The binder covered a surface of a UBX domain-containing protein from Aspergillus in which a helix, bearing both charged and hydrophobic side chains, lay beside a long loop with several aromatic and proline residues.

Target sequence: MSSRVVIRFKSIEGFRKNNEQVLKIIKDDTGADNFLAQPSYPPAYLPPPLSQEAIDQLKALDDVDVQIIPEDA

Starting design, an 86-residue minibinder: SQEELDAKVKKIFDEFIAEVQAKNKPILENKSLSAKEMLKKGIKVIDKIFKKYYPRLKSLVPEKEIEAFRNVAYMALNQAVKRANQ

The two are predicted to dock like this:
């Protein structure tokens, strides 16, 4: 099962520490290294649908927030 | 302090993005351009404006973070081009 998510960084330090790993998890799970991003500091990412394994890996990172986009809403 | 540094960097980044978006808007609205032409022109805009902001960022943050800022701008452009041509 895969889900659409919004990925945010809770702090600028979290972005500096984790951005490379966030992008790697997305690429490993979806094959995508180019997807919708909000151009803010820190950025927000709206990747293709992610597996639960990828979501769990992202949630394990410090200062990374993963918000699942409900399909029914 | 680190808070003052982060605020300064955020201000520079916000200015960079605002200028990029303003310059790319007419490119994305030009019906005569293909998606590839929009992307090529938009990349040139990003690169040109980035050169203007790079000296300010170089003194404040590591090169790796500066490249991450640039890549976010490219990602946002790519998606804007896709939306303009759907």
């Amino acid at each position: 099962m895969s889900s659409r998510v919004v990925i945010r960084f809770k702090s600028i330090e979290g972005f500096r520490k984790n951005n490379e790993q966030v992008l790697k998890i997305i690429k490993d799970d979806t094959g995508a290294d180019n997807f919708l991003a909000q151009p803010s500091y820190p950025p927000a990412y709206l990747p293709p649908p992610l597996s639960q394994e990828a979501i769990d890996q992202l949630k394990a990172l410090d200062d990374v927030d993963v918000q699942i986009i409900p399909e029914d809403a | 302090s680190q808070e003052e540094l982060d605020a300064k960097v955020k201000k520079i980044f916000d200015e960079f993005i605002a200028e990029v978006q303003a310059k790319n808007k007419p490119i994305l609205e030009n019906k005569s351009l293909s998606a590839k032409e929009m992307l090529k022109k938009g990349i040139k805009v990003i690169d040109k404006i980035f050169k203007k902001y790079y000296p300010r960022l170089k003194s404040l943050v590591p090169e790796k973070e500066i490249e991450a800022f640039r890549n976010v701008a490219y990602m946002a452009l790519n998606q804007a081009v896709k939306r303009a041509n759907q």

All structures and binding outcomes described here were computed, and none was measured. Each trial mutated the incumbent, meaning the best design so far, and mutations were carried forward only when they improved on it. At the outset, binder helix 1 lay against target Ile12 and Pro39 to Tyr41, while helix 3 ran from target Phe15, Arg16 and Glu20 across to Asn34, Phe35 and Leu36.

## Trial 1: positions 13, 21, 62 and 79

The binder mutations Phe13→Met, Gln21→Glu, Pro62→Gly and Gln79→His together left predicted binding essentially unchanged. Phe13 had covered target Pro39, Ser40 and Tyr41, whereas methionine kept only Tyr41, and binder Ile17 picked up Ser40. Position 21 still grazed target Pro39, loop position 62 still had no lasting partner, and His79 took over glutamine's contacts with target Phe35 and Leu36. The starting design remained the incumbent.

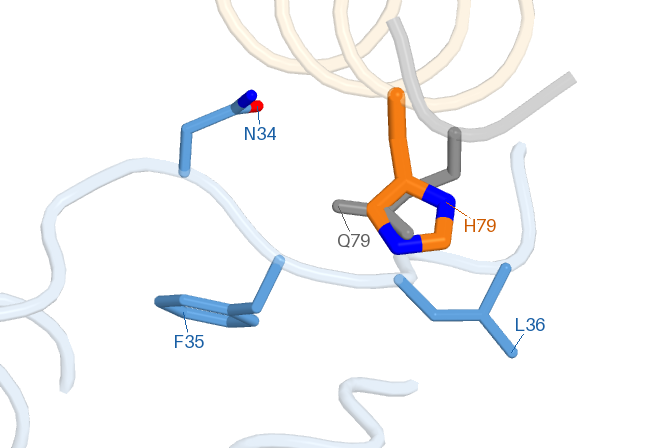
Gln79→His beside target Asn34, Phe35 and Leu36, with the old side chain gray, the new one orange and target residues blue. Only one of the repeated predictions is pictured each time, with dashes for its possible hydrogen bonds; some don't hold up in repeat predictions, and the text doesn't count them.

## Trial 2: position 79

On its own, Gln79→His in helix 3 was predicted to be tolerated. Histidine stayed against target Leu36 but no longer reached Phe35. The exchange of one medium-sized polar side chain for another apparently mattered little here, and it was not kept.

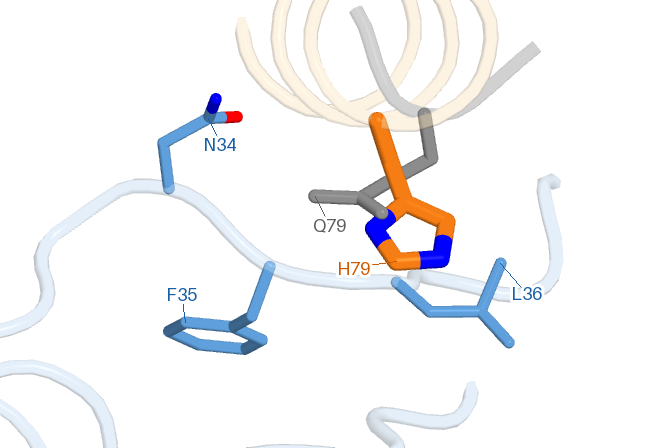
Gln79→His with target Asn34, Phe35 and Leu36.

## Trial 3: position 72

With Val72→Phe, computed binding went down. Valine, in helix 3, had nestled against target Pro39 and Pro43, but the variant could not be placed reliably on the target. An aromatic ring was probably too bulky for the space beside these rigid prolines, and valine stayed.

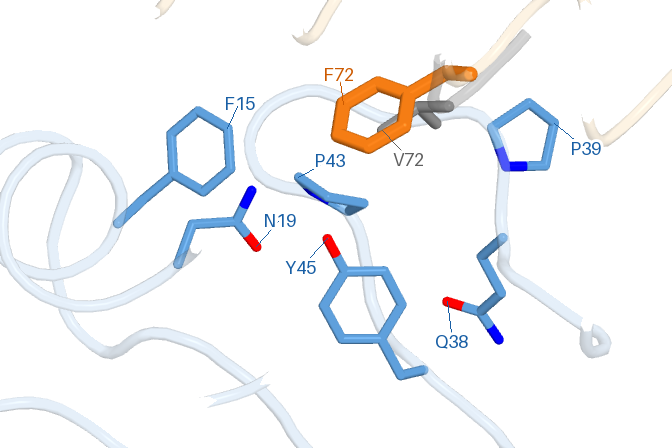
Val72→Phe among target Phe15, Pro39, Pro43 and Tyr45.

## Trial 4: position 9

Val9→Phe in helix 1 brought a large predicted gain and gave a new incumbent. Both side chains touched target Tyr41, but the surroundings shifted. Binder Phe69 gained target Pro43 and Met75 gained Leu36, while Phe13 lost Tyr41 and Glu65 lost its hydrogen bond to it. Binder Asp6 left target Ile12 and lay near the like-charged Glu13. The benefit may have come from the ring itself or from this reseating; the contacts did not distinguish the two.

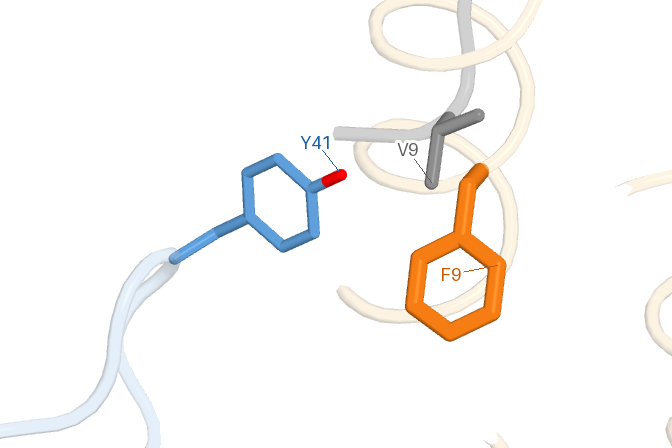
Val9→Phe next to target Tyr41.

## Trial 5: positions 6, 45, 76 and 78

The combination of Asp6→Glu, Val45→Ile, Ala76→Gln and Asn78→Lys was predicted to be severely damaging. In the incumbent, Asp6 formed a salt bridge with target Arg16, Ala76 lay against Pro39, and Asn78 hydrogen-bonded to Asn34; binder Val45 was outside the interface. The discarded variant had no dependable bound arrangement. Crowding at position 76 was one possible cause, though no mutation could be singled out.

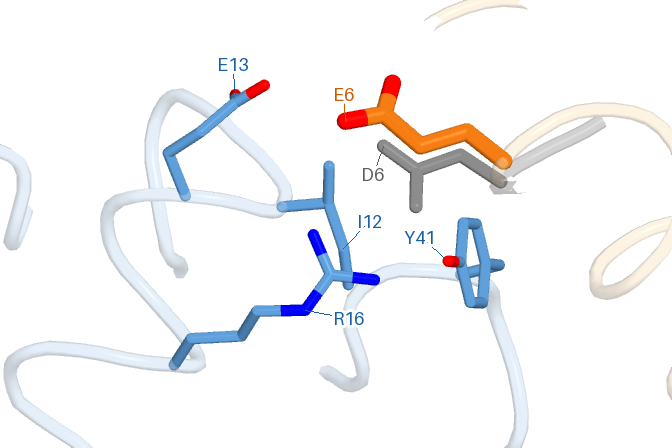
Asp6→Glu near target Ile12, Glu13, Arg16 and Tyr41, with the variant laid onto the earlier design's pose.

## Trial 6: positions 13, 61, 75 and 79

A design carrying Phe13→Leu, Val61→Tyr, Met75→Phe and Gln79→Ser was expected to be a much weaker binder and was dropped. Phe13 had rested on target Pro39, loop residue Val61 had brushed Arg16, and Gln79 had met Leu36. Met75 had spread across target Phe35, Leu36, Ala37 and Tyr45, a patch that a flexible chain might follow better than a rigid ring. The variant's position was too uncertain to test that idea.

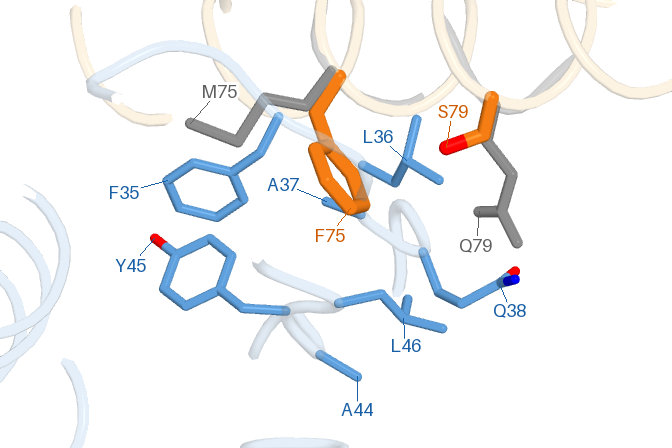
Met75→Phe and Gln79→Ser near target Phe35, Leu36, Ala37 and Tyr45, superimposed on the earlier design's pose.

## Trial 7: position 65

Glu65→Gln in helix 3 caused a large predicted loss. Glutamate had both lain against target Arg16 and formed a salt bridge with it; glutamine preserved only the packing. Because the two side chains are nearly identical in shape, the result pointed to the negative charge as the important feature. Glu65 was retained.

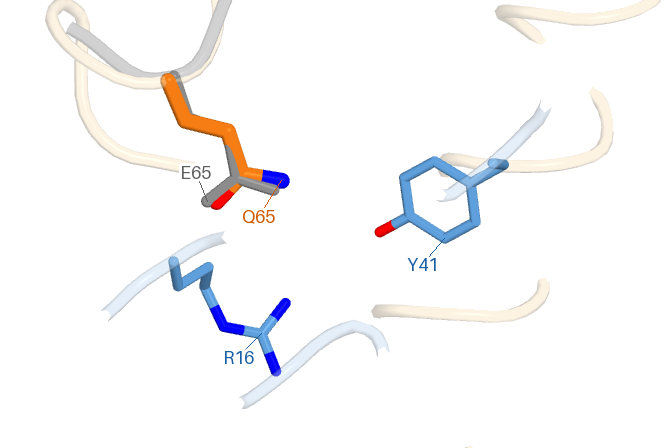
Glu65→Gln with target Arg16 and Tyr41.

## Trial 8: positions 6, 64, 75 and 83

When Asp6→Ala, Lys64→Arg, Met75→Gln and Arg83→Tyr were combined, computed binding fell sharply. No trustworthy complex emerged, and the set was rejected. Alanine could not reproduce the salt bridge from Asp6 to target Arg16, and glutamine offered a polar amide to the largely hydrophobic patch that Met75 had covered. Either might have contributed. Arginine at 64 preserved the charge that had paired with target Glu20, and binder Arg83 had no steady partner to lose.

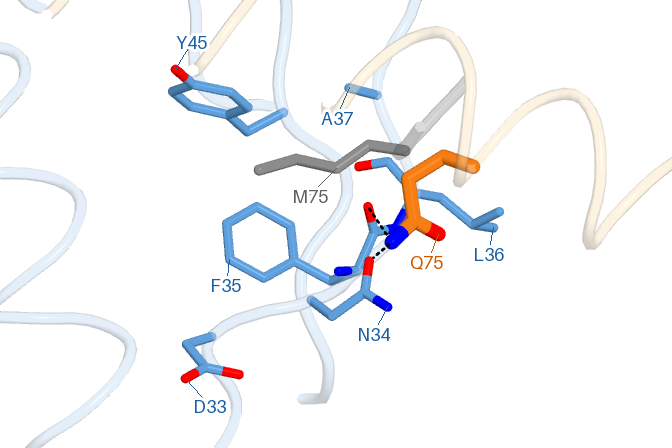
Met75→Gln among target Phe35, Leu36, Ala37 and Tyr45.

## Trial 9: position 69

Phe69→Met in helix 3 was predicted to be advantageous and was carried forward. Methionine touched the same target residues as phenylalanine had: Phe15, Tyr41 and Pro43. Around it, binder Glu65 gained Phe15, Asp6 regained Ile12, Phe13 moved from Pro39 to Ser40, and Met75 let go of Leu36. A slimmer, more flexible hydrophobic chain may have let the binder settle more comfortably among the target's rings.

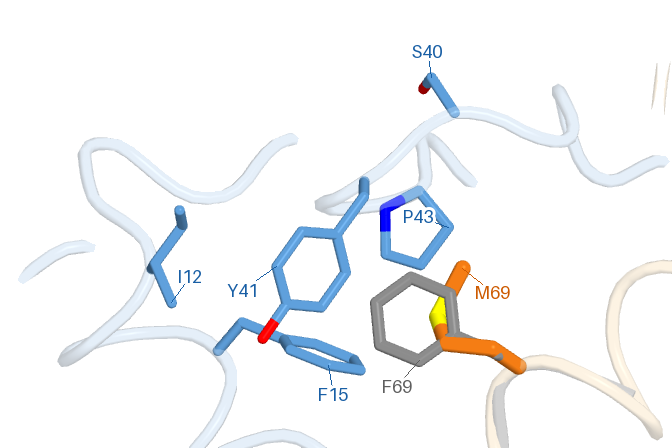
Phe69→Met surrounded by target Ile12, Phe15, Tyr41 and Pro43.

## Trial 10: positions 3, 64, 76 and 79

For Glu3→Phe, Lys64→Met, Ala76→Ile and Gln79→Lys together, predicted binding was greatly reduced. The set removed a like-charge encounter between binder Glu3 and target Glu13, but also the charge with which Lys64 had bridged to Glu20. It enlarged the side chain facing target Pro39 and put a charge beside Leu36. Without a credible bound model these effects could not be separated, and the incumbent stood.

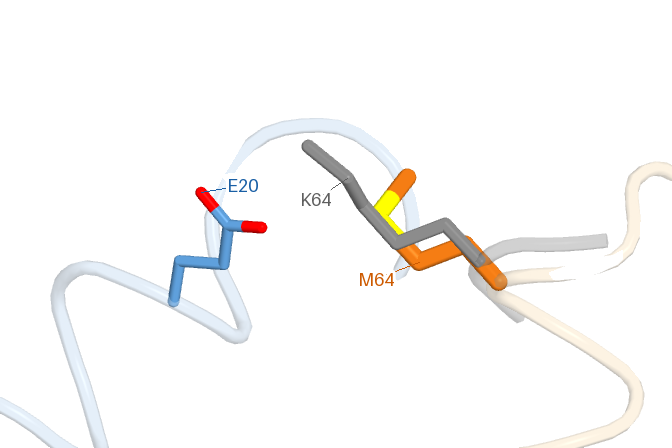
Lys64→Met opposite target Glu20, with the variant overlaid on the earlier design's pose.

## Trial 11: position 13

Phe13→Met, made alone in helix 1, was predicted to be strongly damaging and was not adopted. Phenylalanine had lain against target Ser40, while methionine only skimmed Tyr41. The same mutation had been part of a tolerated set in trial 1, so the value of the ring seemed to depend on context. Either the accompanying mutations had compensated then, or the ring mattered more once positions 9 and 69 had changed.

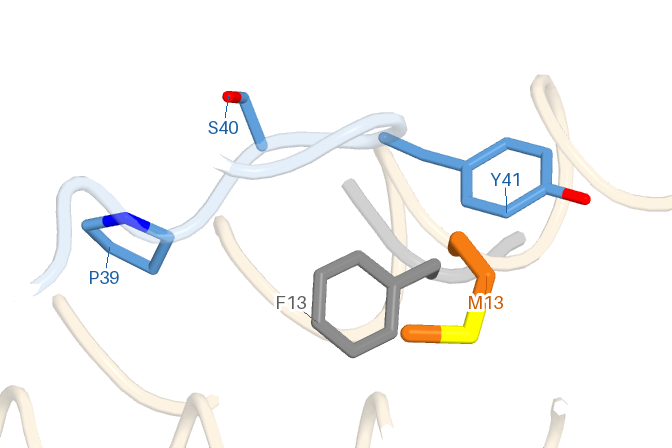
Phe13→Met beside target Pro39, Ser40 and Tyr41.

## Trial 12: position 59

Ser59→Ala in helix 2 gave a predicted loss, so serine was kept. Neither side chain engaged the target consistently, and the contacts did not explain the result.

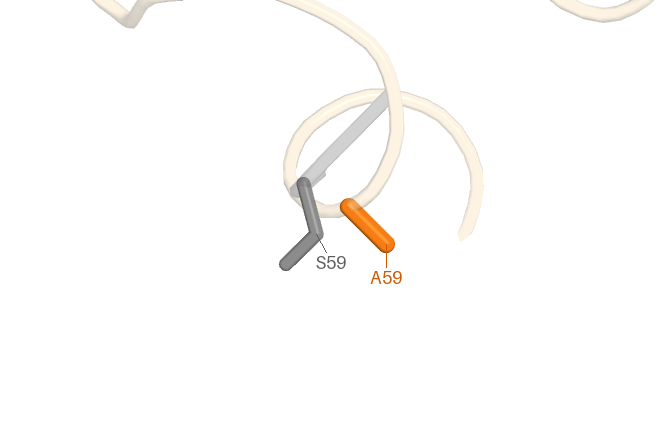
Ser59→Ala, with no target residue close enough to be drawn.

## Trial 13: position 76

After Ala76→Leu in helix 3, computed binding dropped steeply. Alanine's methyl group had sat against target Pro39, whereas the leucine variant found no well-defined place on the target. This suggested that the helix approached the loop too closely to admit a larger side chain, even a hydrophobic one. Alanine remained.

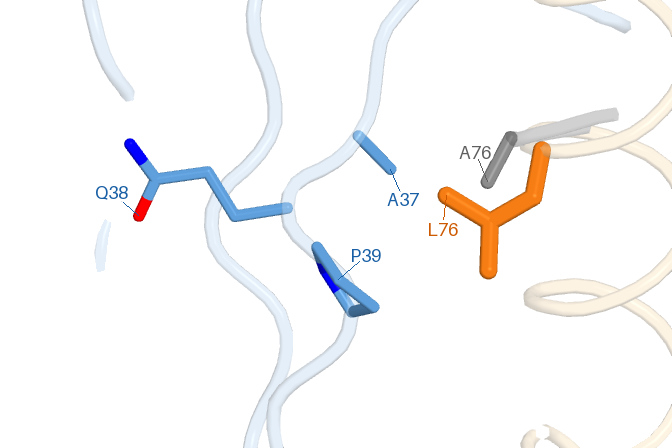
Ala76→Leu facing target Ala37, Gln38 and Pro39.

## Trial 14: position 51

Lys51→Ala made no appreciable difference to predicted binding. This helix 2 position had no stable contact with the target before or after, so its charge appeared dispensable. The incumbent was unchanged.

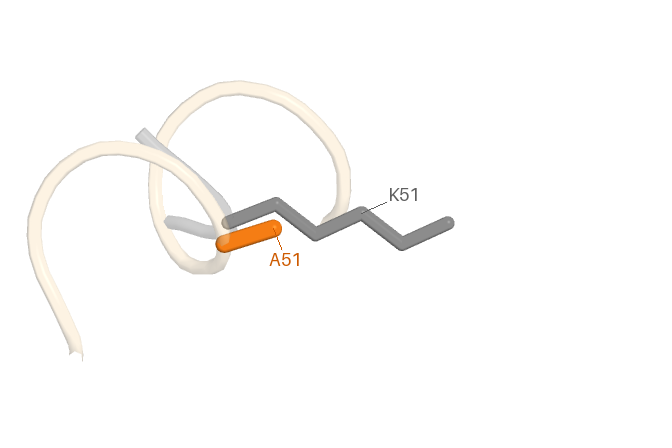
Lys51→Ala, too far from the target for any of its residues to be drawn.

## Trial 15: positions 13, 61, 64 and 76

Introducing Phe13→Leu, Val61→Tyr, Lys64→His and Ala76→Val led to a large predicted loss. The rejected variant could not be positioned with confidence. It lacked the ring that had met target Ser40, and mostly neutral histidine was a poor substitute for the lysine paired with Glu20. It also added bulk at position 61, which had lightly touched target Arg16 and Tyr41, and at position 76, against Pro39. Any of these could have been responsible.

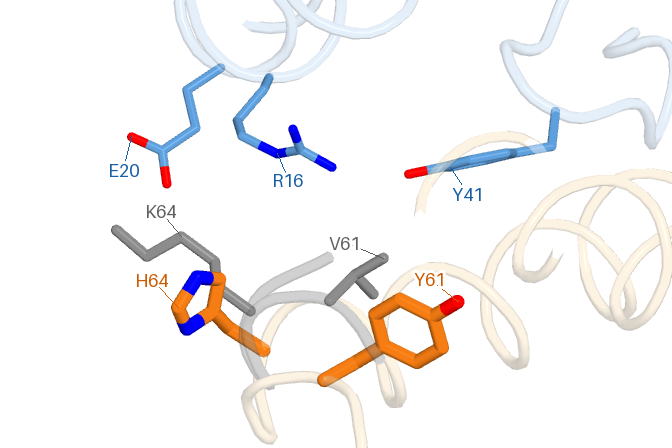
Lys64→His and Val61→Tyr near target Arg16, Glu20 and Tyr41, laid onto the earlier design's pose.

## Trial 16: positions 9, 11, 37 and 79

With Phe9→Ala, Lys11→Ala, Glu37→Gln and Gln79→His, predicted binding was improved, and all four passed into the incumbent. Ala9 gave up the contact with target Tyr41, but binder Phe13 moved from Ser40 onto Tyr41, and Lys10 gained a hydrogen bond to that tyrosine's backbone. Binder Ile17 gained Ser40, and Met69 lost Pro43. Positions 11 and 37 stayed clear of the target, while His79 met Leu36 as glutamine had.

No single mutation could be credited. The ring introduced in trial 4 was evidently not indispensable, perhaps because other residues of helix 1 could engage Tyr41 in its place.

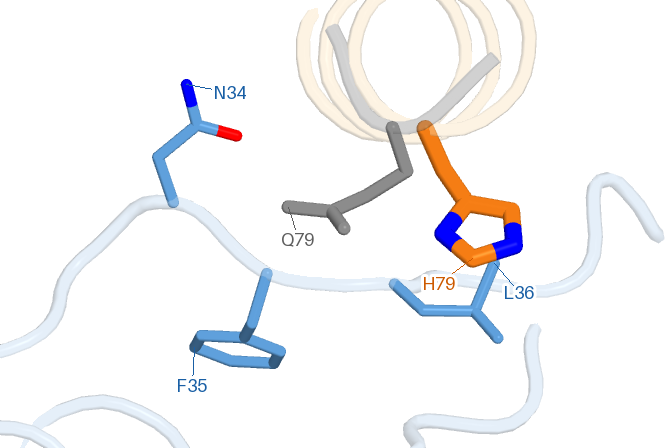
Gln79→His alongside target Asn34, Phe35 and Leu36.

## Trial 17: position 48

Lys48→Glu was predicted to be tolerated. Although it reversed a charge in helix 2, neither residue made lasting contact with the target, which probably explained the indifference. It was not carried forward.

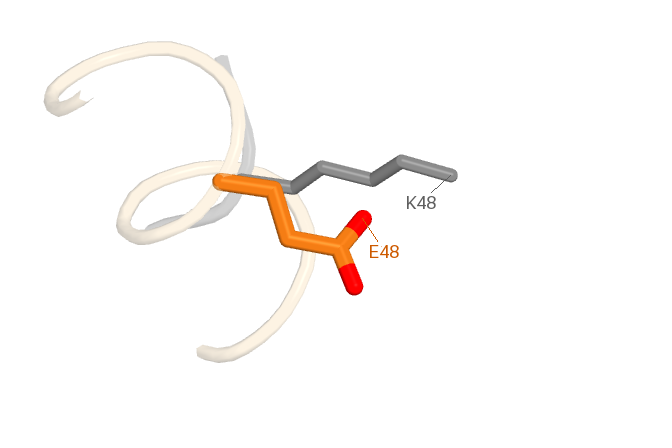
Lys48→Glu, with no target residue near enough to appear.

## Trial 18: position 76

The Ala76→Arg variant was expected to be a far weaker binder and was set aside. Arginine kept alanine's contact with target Pro39, and it both touched Ala37 and hydrogen-bonded to its backbone. However, binder Val72 lost Pro39, and Met75 shifted from Ala37 to Asn34. As with leucine, extra bulk seemed to disturb the seating of helix 3, and a new hydrogen bond did not compensate.

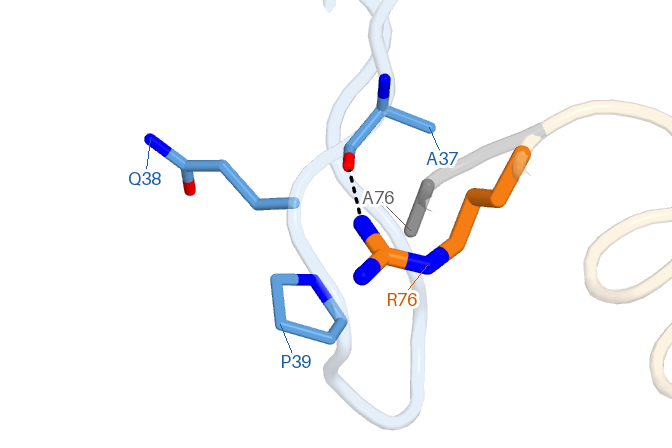
Ala76→Arg against target Ala37, Gln38 and Pro39.

## The resulting design

The best design overall came from trial 16 and differed from the start by Val9→Ala, Lys11→Ala, Glu37→Gln, Phe69→Met and Gln79→His. It was expected to be a much stronger binder, and its interface was modelled with confidence.

Final sequence: SQEELDAKAKAIFDEFIAEVQAKNKPILENKSLSAKQMLKKGIKVIDKIFKKYYPRLKSLVPEKEIEAMRNVAYMALNHAVKRANQ

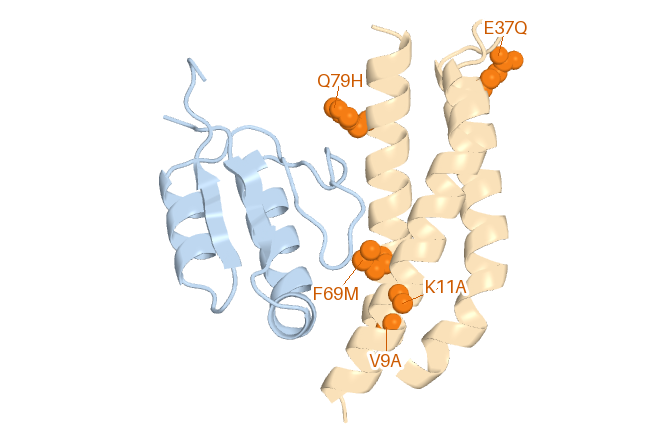
The final complex, with the target pale blue, the binder pale orange and side chains that differ from the start as orange spheres.

## What the target wants from a binder

At the target's helix, the predictions favored complementary charge. The clearest case was an acid at binder position 65, paired with target Arg16 and, in the final model, hydrogen-bonded to Tyr41. Binder Asp6 and Lys64 also formed salt bridges, with Arg16 and Glu20 respectively, although neither was mutated alone.

Along the target's loop, they favored hydrophobic side chains of well-matched size on helix 3: flexible methionine at 69 against Phe15 and Tyr41, compact valine at 72 against Pro39 and Pro43, and alanine at 76 against Pro39. Methionine at 75 covered target Phe35, Ala37 and Tyr45, but its replacements were tested only in combination. On helix 1, phenylalanine at 13 was the safer choice, engaging target Tyr41 together with Lys10, while Ile17 covered Pro39 and Ser40.

There was latitude at binder position 9, where the preferred size seemed to depend on context, at 79, and at 48 and 51 outside the interface, though not at the similarly placed Ser59. Above all, the predictions favored designs that avoided neutralizing Glu65 and avoided adding bulk at 72 or 76, where the binder lay close against the target's prolines.